# Fitting a minibinder to the small subunit of exodeoxyribonuclease VII

How do you get hold of a helical surface that is part grease and part charge? That was the problem posed by the small subunit of exodeoxyribonuclease VII, where leucines, isoleucines and aromatic rings lie among glutamates and lysines. A binder has to cover the oily side chains while also accommodating the charged ones, which give up their water reluctantly. Every structure and binding effect you will meet here was computed, and none was measured.

Here is the target: MNDKELSFKEGHDILKRNAELLESQESPDIDNLMKIVEESISAYKACKSRIEAVQQALDETFKE

And here is the starting minibinder, 94 residues long: VLKKLSKKGRKIARKKARVIRTRARAAARNPRGLARVAASVLREVATTVYTALERLEEEEEEEEEEEEEELEIALVTAELALGAIYAFLISRSQ

Co-folded model of the target and the binder:
């Protein structure tokens, strides 16, 4: 099981699921909220990294 | 790498982050309220990253400048919003 690498799809799915989870919680506590947000920050970073990689690849294709 | 924000873009991003910070501060008294603010932020983040990738894959030169600025504003806003929510959670009221 390889949980160190997140794809864009995995990160995006996590963001959507965690938003729904936060919205549906009946009795949230701070520790649980913090875990969900931490996971979401990791998911965002994976998505951002993919966006930047795609942008850089496009820049290199056009600049050459 | 994303283009640097224009002065208008930076102003808009700071304004949006300030609103989110204010909402998070008000919600800190109530964990249910804080969860709702966080959910709203996460939905915005999910939409923003998806839209950003979609625009990069389909865009051409002629409208790039305005759309690139919108993309950068959205990404910076998303980062600031996530950071604000996280900082509030870390501080965990006394």
């Amino acid at each position: 099981m390889n949980d160190k690498e997140l794809s864009f799809k995995e990160g995006h799915d996590i963001l959507k699921r965690n938003a729904e989870l936060l919205e549906s919680q009946e009795s949230p506590d701070i520790d649980n909220l913090m875990k969900i947000v931490e996971e979401s920050i990791s998911a965002y970073k994976a998505c951002k990294s993919r966006i930047e990689a795609v942008q850089q690849a496009l820049d290199e294709t056009f600049k050459e | 790498v994303l283009k640097k924000l224009s002065k208008k873009g930076r102003k808009i991003a700071r304004k949006k982050a300030r609103v989110i910070r204010t909402r998070a501060r008000a919600a800190a008294r109530n964990p249910r309220g804080l969860a709702r603010v966080a959910a709203s932020v996460l939905r915005e983040v999910a939409t923003t990253v998806y839209t950003a990738l979609e625009r990069l894959e389909e865009e051409e030169e002629e409208e790039e400048e305005e759309e690139e600025e919108e993309l950068e504003i959205a990404l910076v806003t998303a980062e600031l919003a996530l950071g604000a929510i996280y900082a509030f959670l870390i501080s965990r009221s006394q």

The binder faced the target mainly with its second and third helices. A script chose the mutations, and each mutant was built on and compared with the current lead, the best design up to that point.

## Ile85Leu

The Ile85Leu mutant's predicted binding paralleled that of the starting design. Ile85, on the binder's third helix, only grazed the target's Val37, whereas leucine settled against it. The two side chains are equally large and oily, which may be why the closer fit mattered little. Isoleucine stayed.

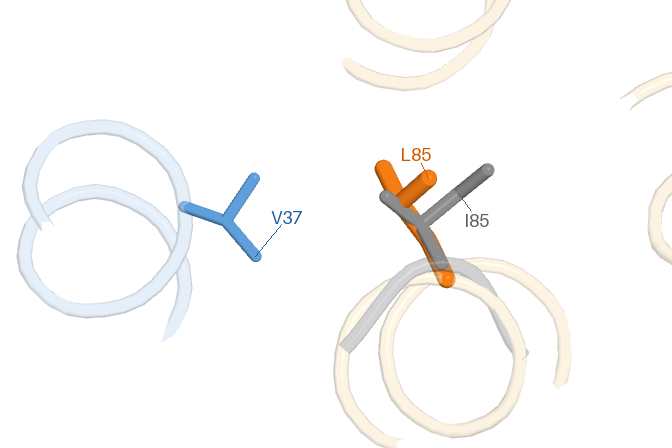
Ile85Leu beside the target's Val37, with the old side chain in gray, the new one in orange and the target in blue. The close-ups each come from a single predicted structure, whose polar contacts are dashed; a bond that most other predictions lack is treated as absent in the text.

## Val1Gln, Leu42Ile, Val45Ala and Tyr86Arg

Next the binder took Val1Gln, Leu42Ile, Val45Ala and Tyr86Arg together, and its predicted affinity rose. On the second helix, Ile42 kept the target's Ala19 and Ser40 but traded Asn18 and Leu22 for Leu15, while Ala45 let go of Leu15 and stayed on Tyr44. At the tip of the chain, Gln1 lacked valine's backbone hydrogen bond to the target's Gln55.

On the third helix, Arg86 replaced tyrosine's hydrogen bond to the target's Glu38 with a salt bridge, keeping Ile41 but leaving Val37. That charge pair is a tempting explanation, but no mutation here was tested alone. All four went forward in the new lead.

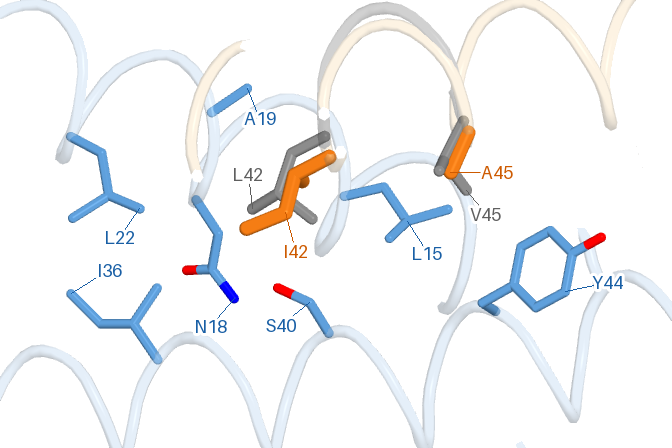
Leu42Ile and Val45Ala among the target's Leu15, Asn18, Ala19, Leu22, Ser40 and Tyr44.

## Gln1Glu

The computed verdict on Gln1Glu was essentially unchanged binding. Glutamine had brushed the target's Gln55 and Asp59. Glutamate formed a salt bridge with its Lys48 but also approached its Glu52, so attraction and repulsion may have cancelled. The current lead stood.

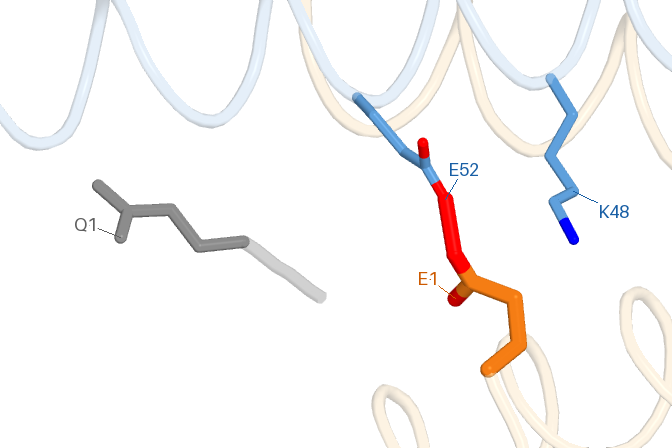
Gln1Glu near the target's Lys48 and Glu52, with the old binder laid onto the new pose.

## Lys3Arg

The Lys3Arg mutant likewise matched the current lead in predicted binding. Lysine, in the binder's opening loop, had scarcely reached the target's Gln55, and arginine found no lasting partner. Exchanging positive charges so far out probably altered little, and lysine remained.

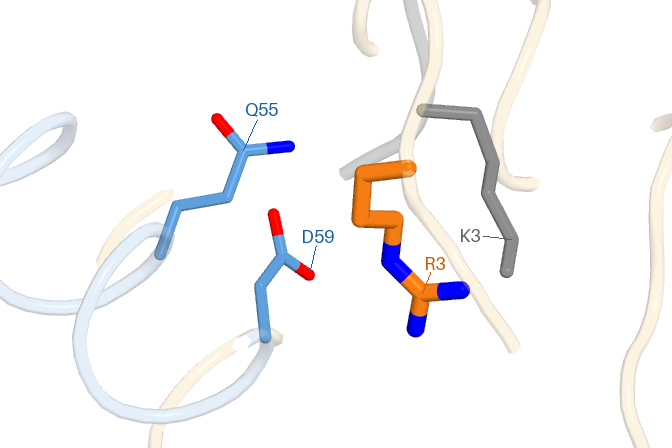
Lys3Arg with the target's Gln55 and Asp59.

## Ala35Ser, Leu53Ile, Leu75Asn and Arg86Asp

With Ala35Ser, Leu53Ile, Leu75Asn and Arg86Asp, predicted affinity fell steeply. Ser35 lost alanine's snug fit against the target's Pro28 and Leu33. Ile53 kept the same partners, Phe8 and Ile51, and Asn75 added a hydrogen bond to the target's Tyr44.

Now consider Asp86, which put a negative charge beside the target's Glu38, where the salt bridge had been. That repulsion is my main suspect, although the other mutations may share the blame. The set was dropped.

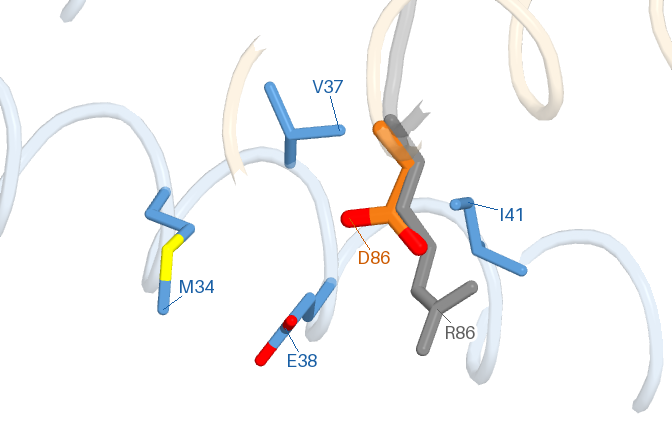
Arg86Asp with the target's Met34, Val37, Glu38 and Ile41.

## Ile85Ala

For Ile85Ala, the prediction was reduced binding. In the current lead, isoleucine rested on the target's Val37, and alanine was too short to keep that contact. Recall that leucine had been tolerated here, which suggests that oily bulk mattered more than its exact branching. Ile85 was retained.

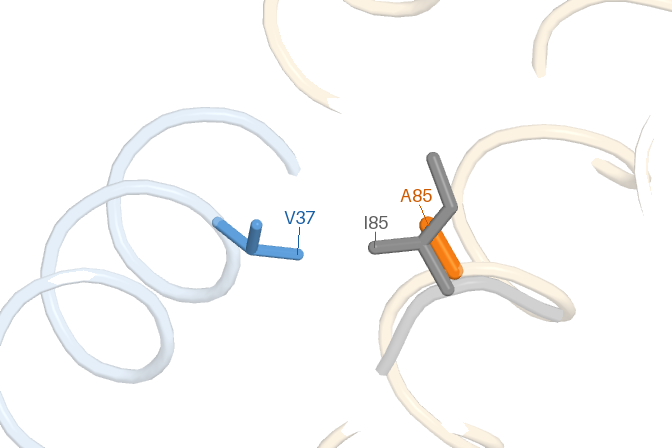
Ile85Ala opposite the target's Val37.

## Ala46Lys

The Ala46Lys mutant ran level with the current lead in modelled binding. Alanine, on the second helix, touched the target's Leu15 and made a backbone hydrogen bond to His12. Lysine lost that bond but laid its long chain along His12, Leu15 and Lys16. This looked like an even trade, and alanine stayed.

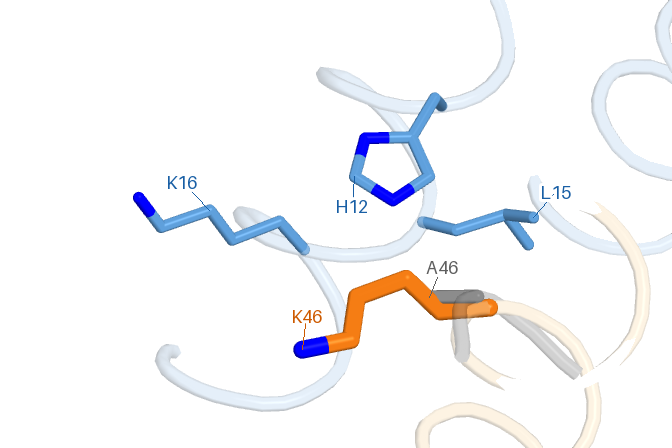
Ala46Lys alongside the target's His12, Leu15 and Lys16.

## Glu63Leu

Then came Glu63Leu, and predicted affinity rose. Neither side chain, in the loop between the second and third helices, made steady contact with the target. Elsewhere, the binder's Glu62 came to rest on the target's Phe62 and its Leu75 on Ile51, although its Glu68 drew near the like-charged Asp59.

Removing a charge from this very acidic stretch may have let it settle differently, but the contacts at position 63 cannot explain the gain. This mutant became the current lead.

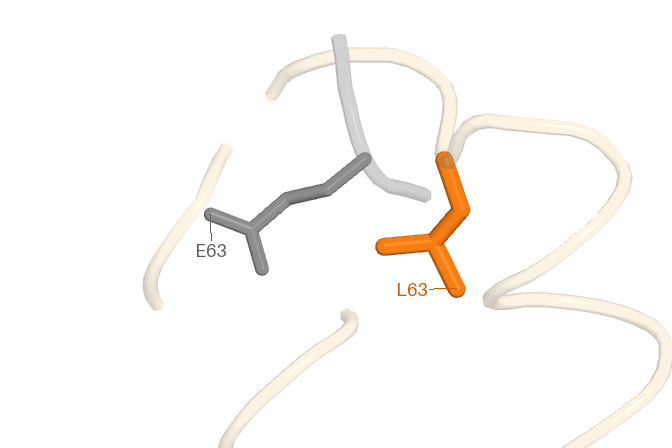
Glu63Leu, with the old binder laid onto the new pose and no target residue close enough to draw.

## Tyr50Glu

The verdict on Tyr50Glu was no real change in predicted binding. Tyrosine lay against the target's His12 from the second helix, and so did glutamate. Apparently that contact did not need an aromatic ring. The mutation was not kept.

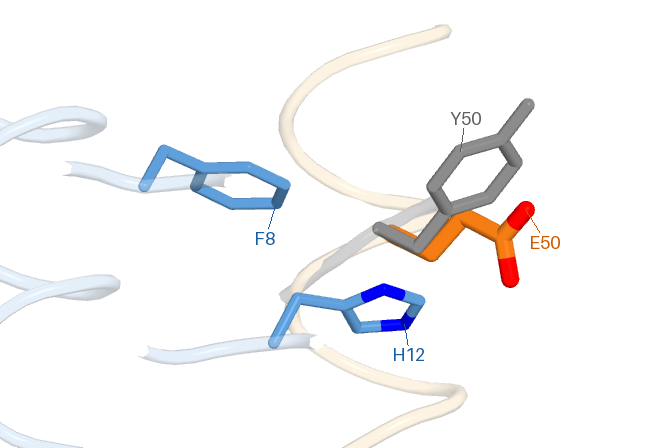
Tyr50Glu near the target's Phe8 and His12.

## Ala35Lys

The Ala35Lys mutant's computed binding also paralleled the current lead's. Lysine kept alanine's contact with the target's Pro28, reached Leu22 and Gln25, and hydrogen-bonded to the Gln25 backbone. The cost of pinning down a flexible side chain may have offset those additions. Alanine remained.

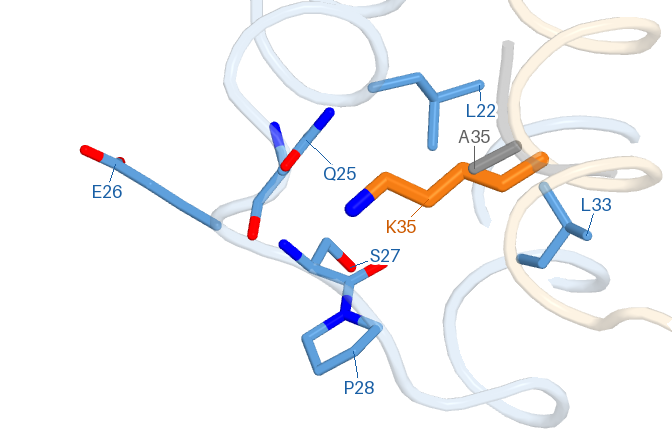
Ala35Lys with the target's Leu22, Gln25, Pro28 and Leu33.

## Leu89Trp

When the binder received Leu89Trp, its predicted affinity fell. Leucine, late in the third helix, had nestled among the target's Ile30, Leu33, Met34 and Val37. Tryptophan held only Leu33 and Met34, presumably because its broad, rigid ring fitted this patch poorly. Leu89 stayed.

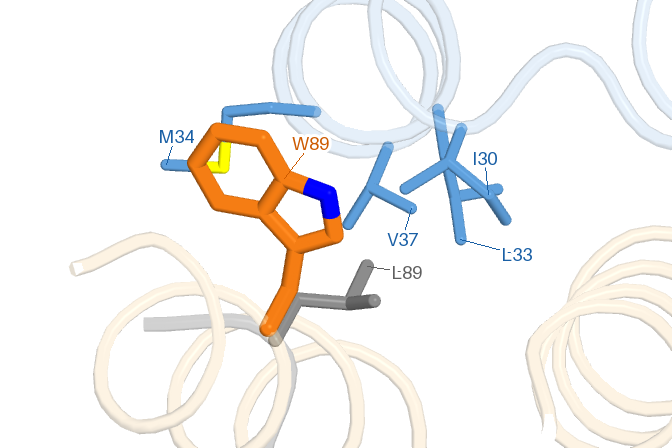
Leu89Trp among the target's Ile30, Leu33, Met34 and Val37.

## Gln1Lys, Ile42Thr, Val49Tyr and Glu72Thr

The prediction for Gln1Lys, Ile42Thr, Val49Tyr and Glu72Thr was sharply reduced binding. Lys1 gave up a faint contact with the target's Glu52, Thr42 lost Ser40, and Thr72 lost glutamate's hydrogen bond to Gln55.

Tyr49 kept valine's partners on the target, Phe8, Tyr44, Cys47 and Ile51, and added Leu15, but the neighboring binder residue Ala45 came off Tyr44. The ring may have crowded the center of the interface, though we cannot separate its effect from the others. None was adopted.

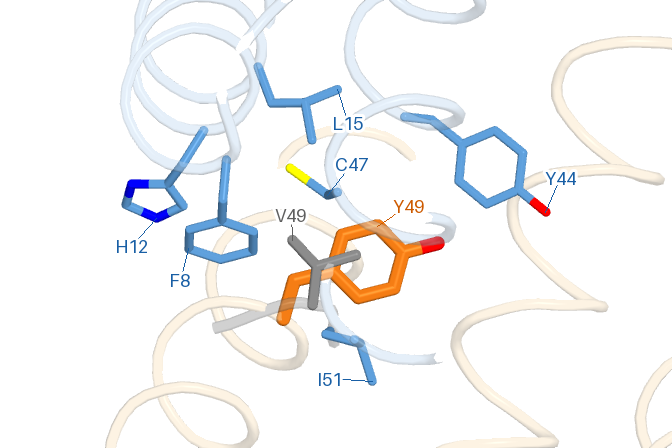
Val49Tyr with the target's Phe8, His12, Leu15, Tyr44, Cys47 and Ile51.

## Arg43Lys, Ala52Asp, Glu68Val and Glu79Pro

The mutant carrying Arg43Lys, Ala52Asp, Glu68Val and Glu79Pro underperformed the current lead in predicted binding. Lys43 preserved the salt bridge to the target's Glu23 but left Ala19. Asp52 pressed a charge against the oily Ile51, which alanine had only skimmed, and Val68 removed the like-charge encounter with Asp59.

Pro79 still touched the target's Tyr44 but forfeited the salt bridge to Lys48, and proline also tends to disrupt helices. Several of these changes could have hurt, and the set was discarded.

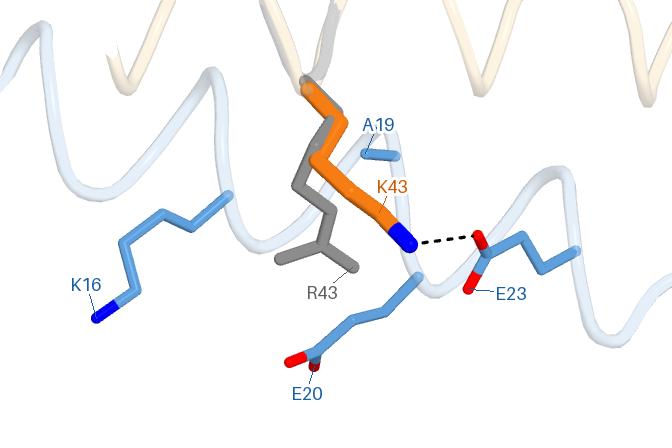
Arg43Lys facing the target's Lys16, Ala19, Glu20 and Glu23.

## Leu56Glu

With Leu56Glu, modelled affinity fell. Leucine, on the second helix, had covered the target's Val54, Gln55 and Leu58, whereas glutamate engaged only Gln55. Its new hydrogen bond there seems to have been poor payment for the lost hydrophobic packing. Leucine was retained.

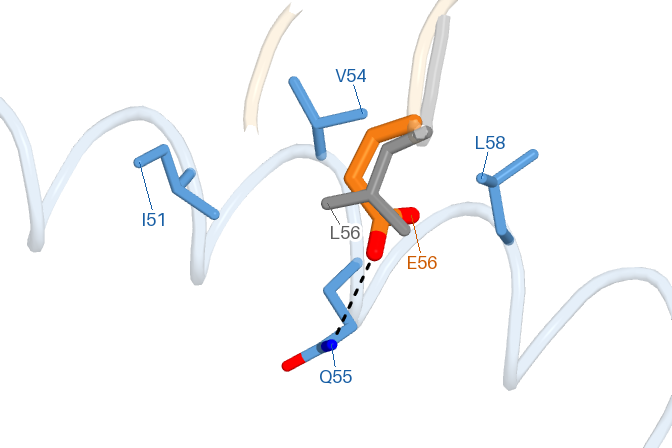
Leu56Glu with the target's Ile51, Val54, Gln55 and Leu58.

## Arg92Leu

The computed verdict on Arg92Leu was unchanged binding. Near the end of the third helix, both side chains merely brushed the target's Ile30, probably too lightly for extra oiliness to count. The current lead stood.

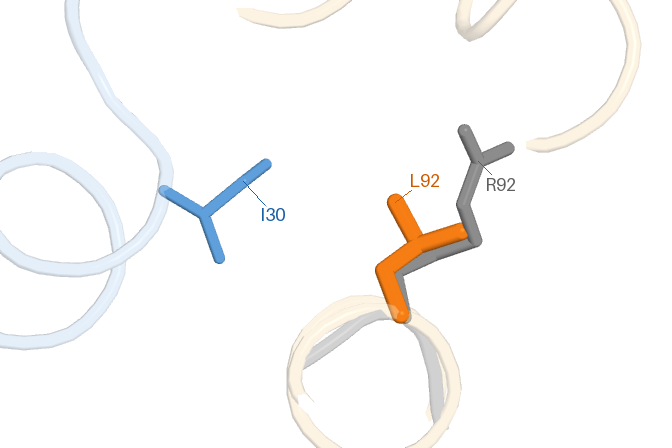
Arg92Leu beside the target's Ile30.

## Leu2Asn, Ala38Lys, Leu53Met and Ala78Arg

The mutant combining Leu2Asn, Ala38Lys, Leu53Met and Ala78Arg fell far below the current lead in predicted binding. It could not be placed reliably on the target, so we have only the old contacts. Leu2 had rested on the target's Glu52, Ala38 lightly on Leu22 and Val37, Leu53 on Phe8 and Val54, and Ala78 on Tyr44. Long, charged side chains may not have fitted where the alanines sat, but that is conjecture. All four were dropped.

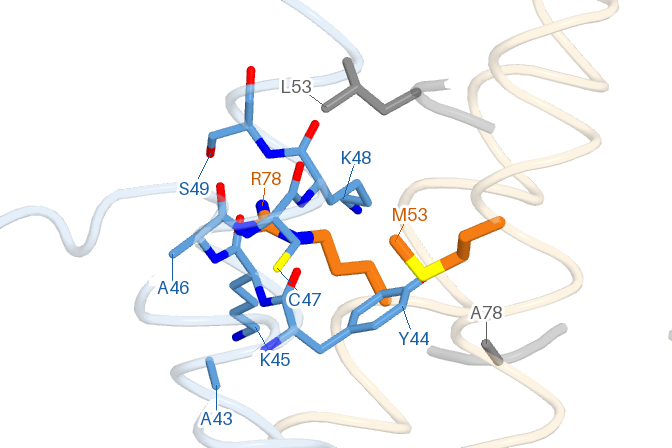
Leu53Met and Ala78Arg, with the mutant laid onto the earlier design's pose and the target's Ala43 through Ser49 drawn.

## Glu68Lys

The binder then took Glu68Lys, and its predicted affinity rose. Glutamate, on the third helix, had sat near the target's Asp59, and lysine turned that repulsion into a salt bridge. The reversal plausibly explains the gain, even though the binder's Glu72 now approached the target's Glu52. Valine had also removed the repulsion, but it offered no opposite charge and came with other mutations. Lys68 was kept.

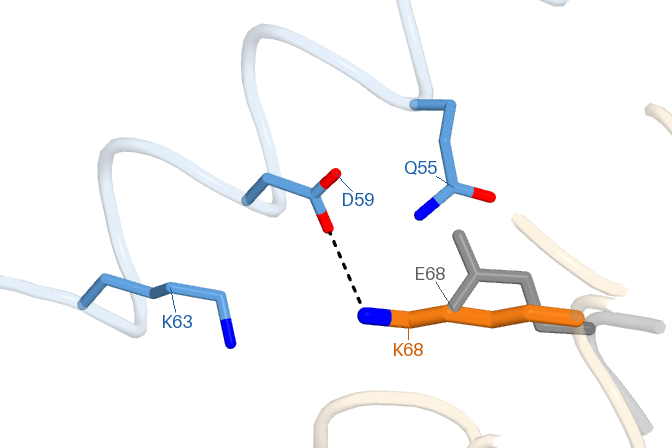
Glu68Lys with the target's Gln55, Asp59 and Lys63.

## What this target wants from a binder

That last mutant was the best design overall, carrying Val1Gln, Leu42Ile, Val45Ala, Tyr86Arg, Glu63Leu and Glu68Lys. It was predicted to bind far better than the starting design, with a confidently modelled interface.

Here is its sequence: QLKKLSKKGRKIARKKARVIRTRARAAARNPRGLARVAASVIREAATTVYTALERLEEEEEELEEEEKEELEIALVTAELALGAIRAFLISRSQ

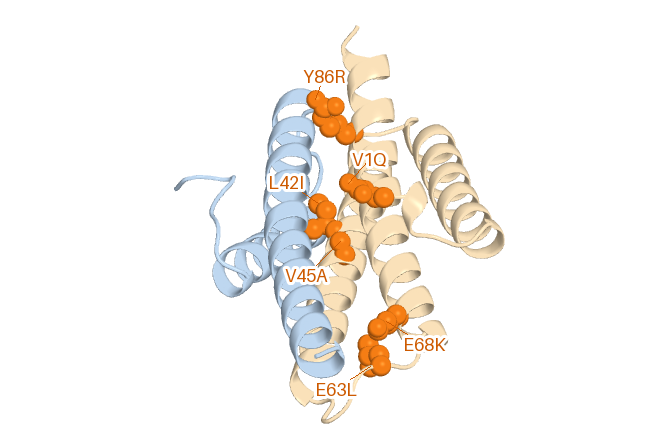
The whole final complex, with the target in pale blue, the binder in pale orange and side chains that differ from the start as orange spheres.

So what did the predictions favor? First, they favored medium-sized aliphatic side chains on the target's oily patches. The clearest cases were the binder's Leu56 on Val54 and Leu58, Ile85 on Val37, and Leu89 among Ile30, Leu33, Met34 and Val37. Binder residues Ile42, Val49, Leu53 and Leu82 completed that surface, with small alanines at 45 and 78 against the target's Tyr44, though none of these was tested alone.

Second, they favored opposite charges around that core, most clearly the binder's Lys68 against Asp59. The best design also paired its Arg86 with Glu38, Arg43 with Glu23 and Glu79 with Lys48. Leucine was preferred to glutamate at binder position 63, apparently for an indirect reason, while single substitutions at 1, 3, 35, 46, 50 and 92 made little difference.

Finally, the predictions argued against shrinking position 85 to alanine, enlarging 89 to tryptophan or putting an acid at 56. With less certainty, because the mutations came in groups, they also warned against an acid at 86, a large ring at 49, proline at 79 and long, charged side chains at 38 and 78.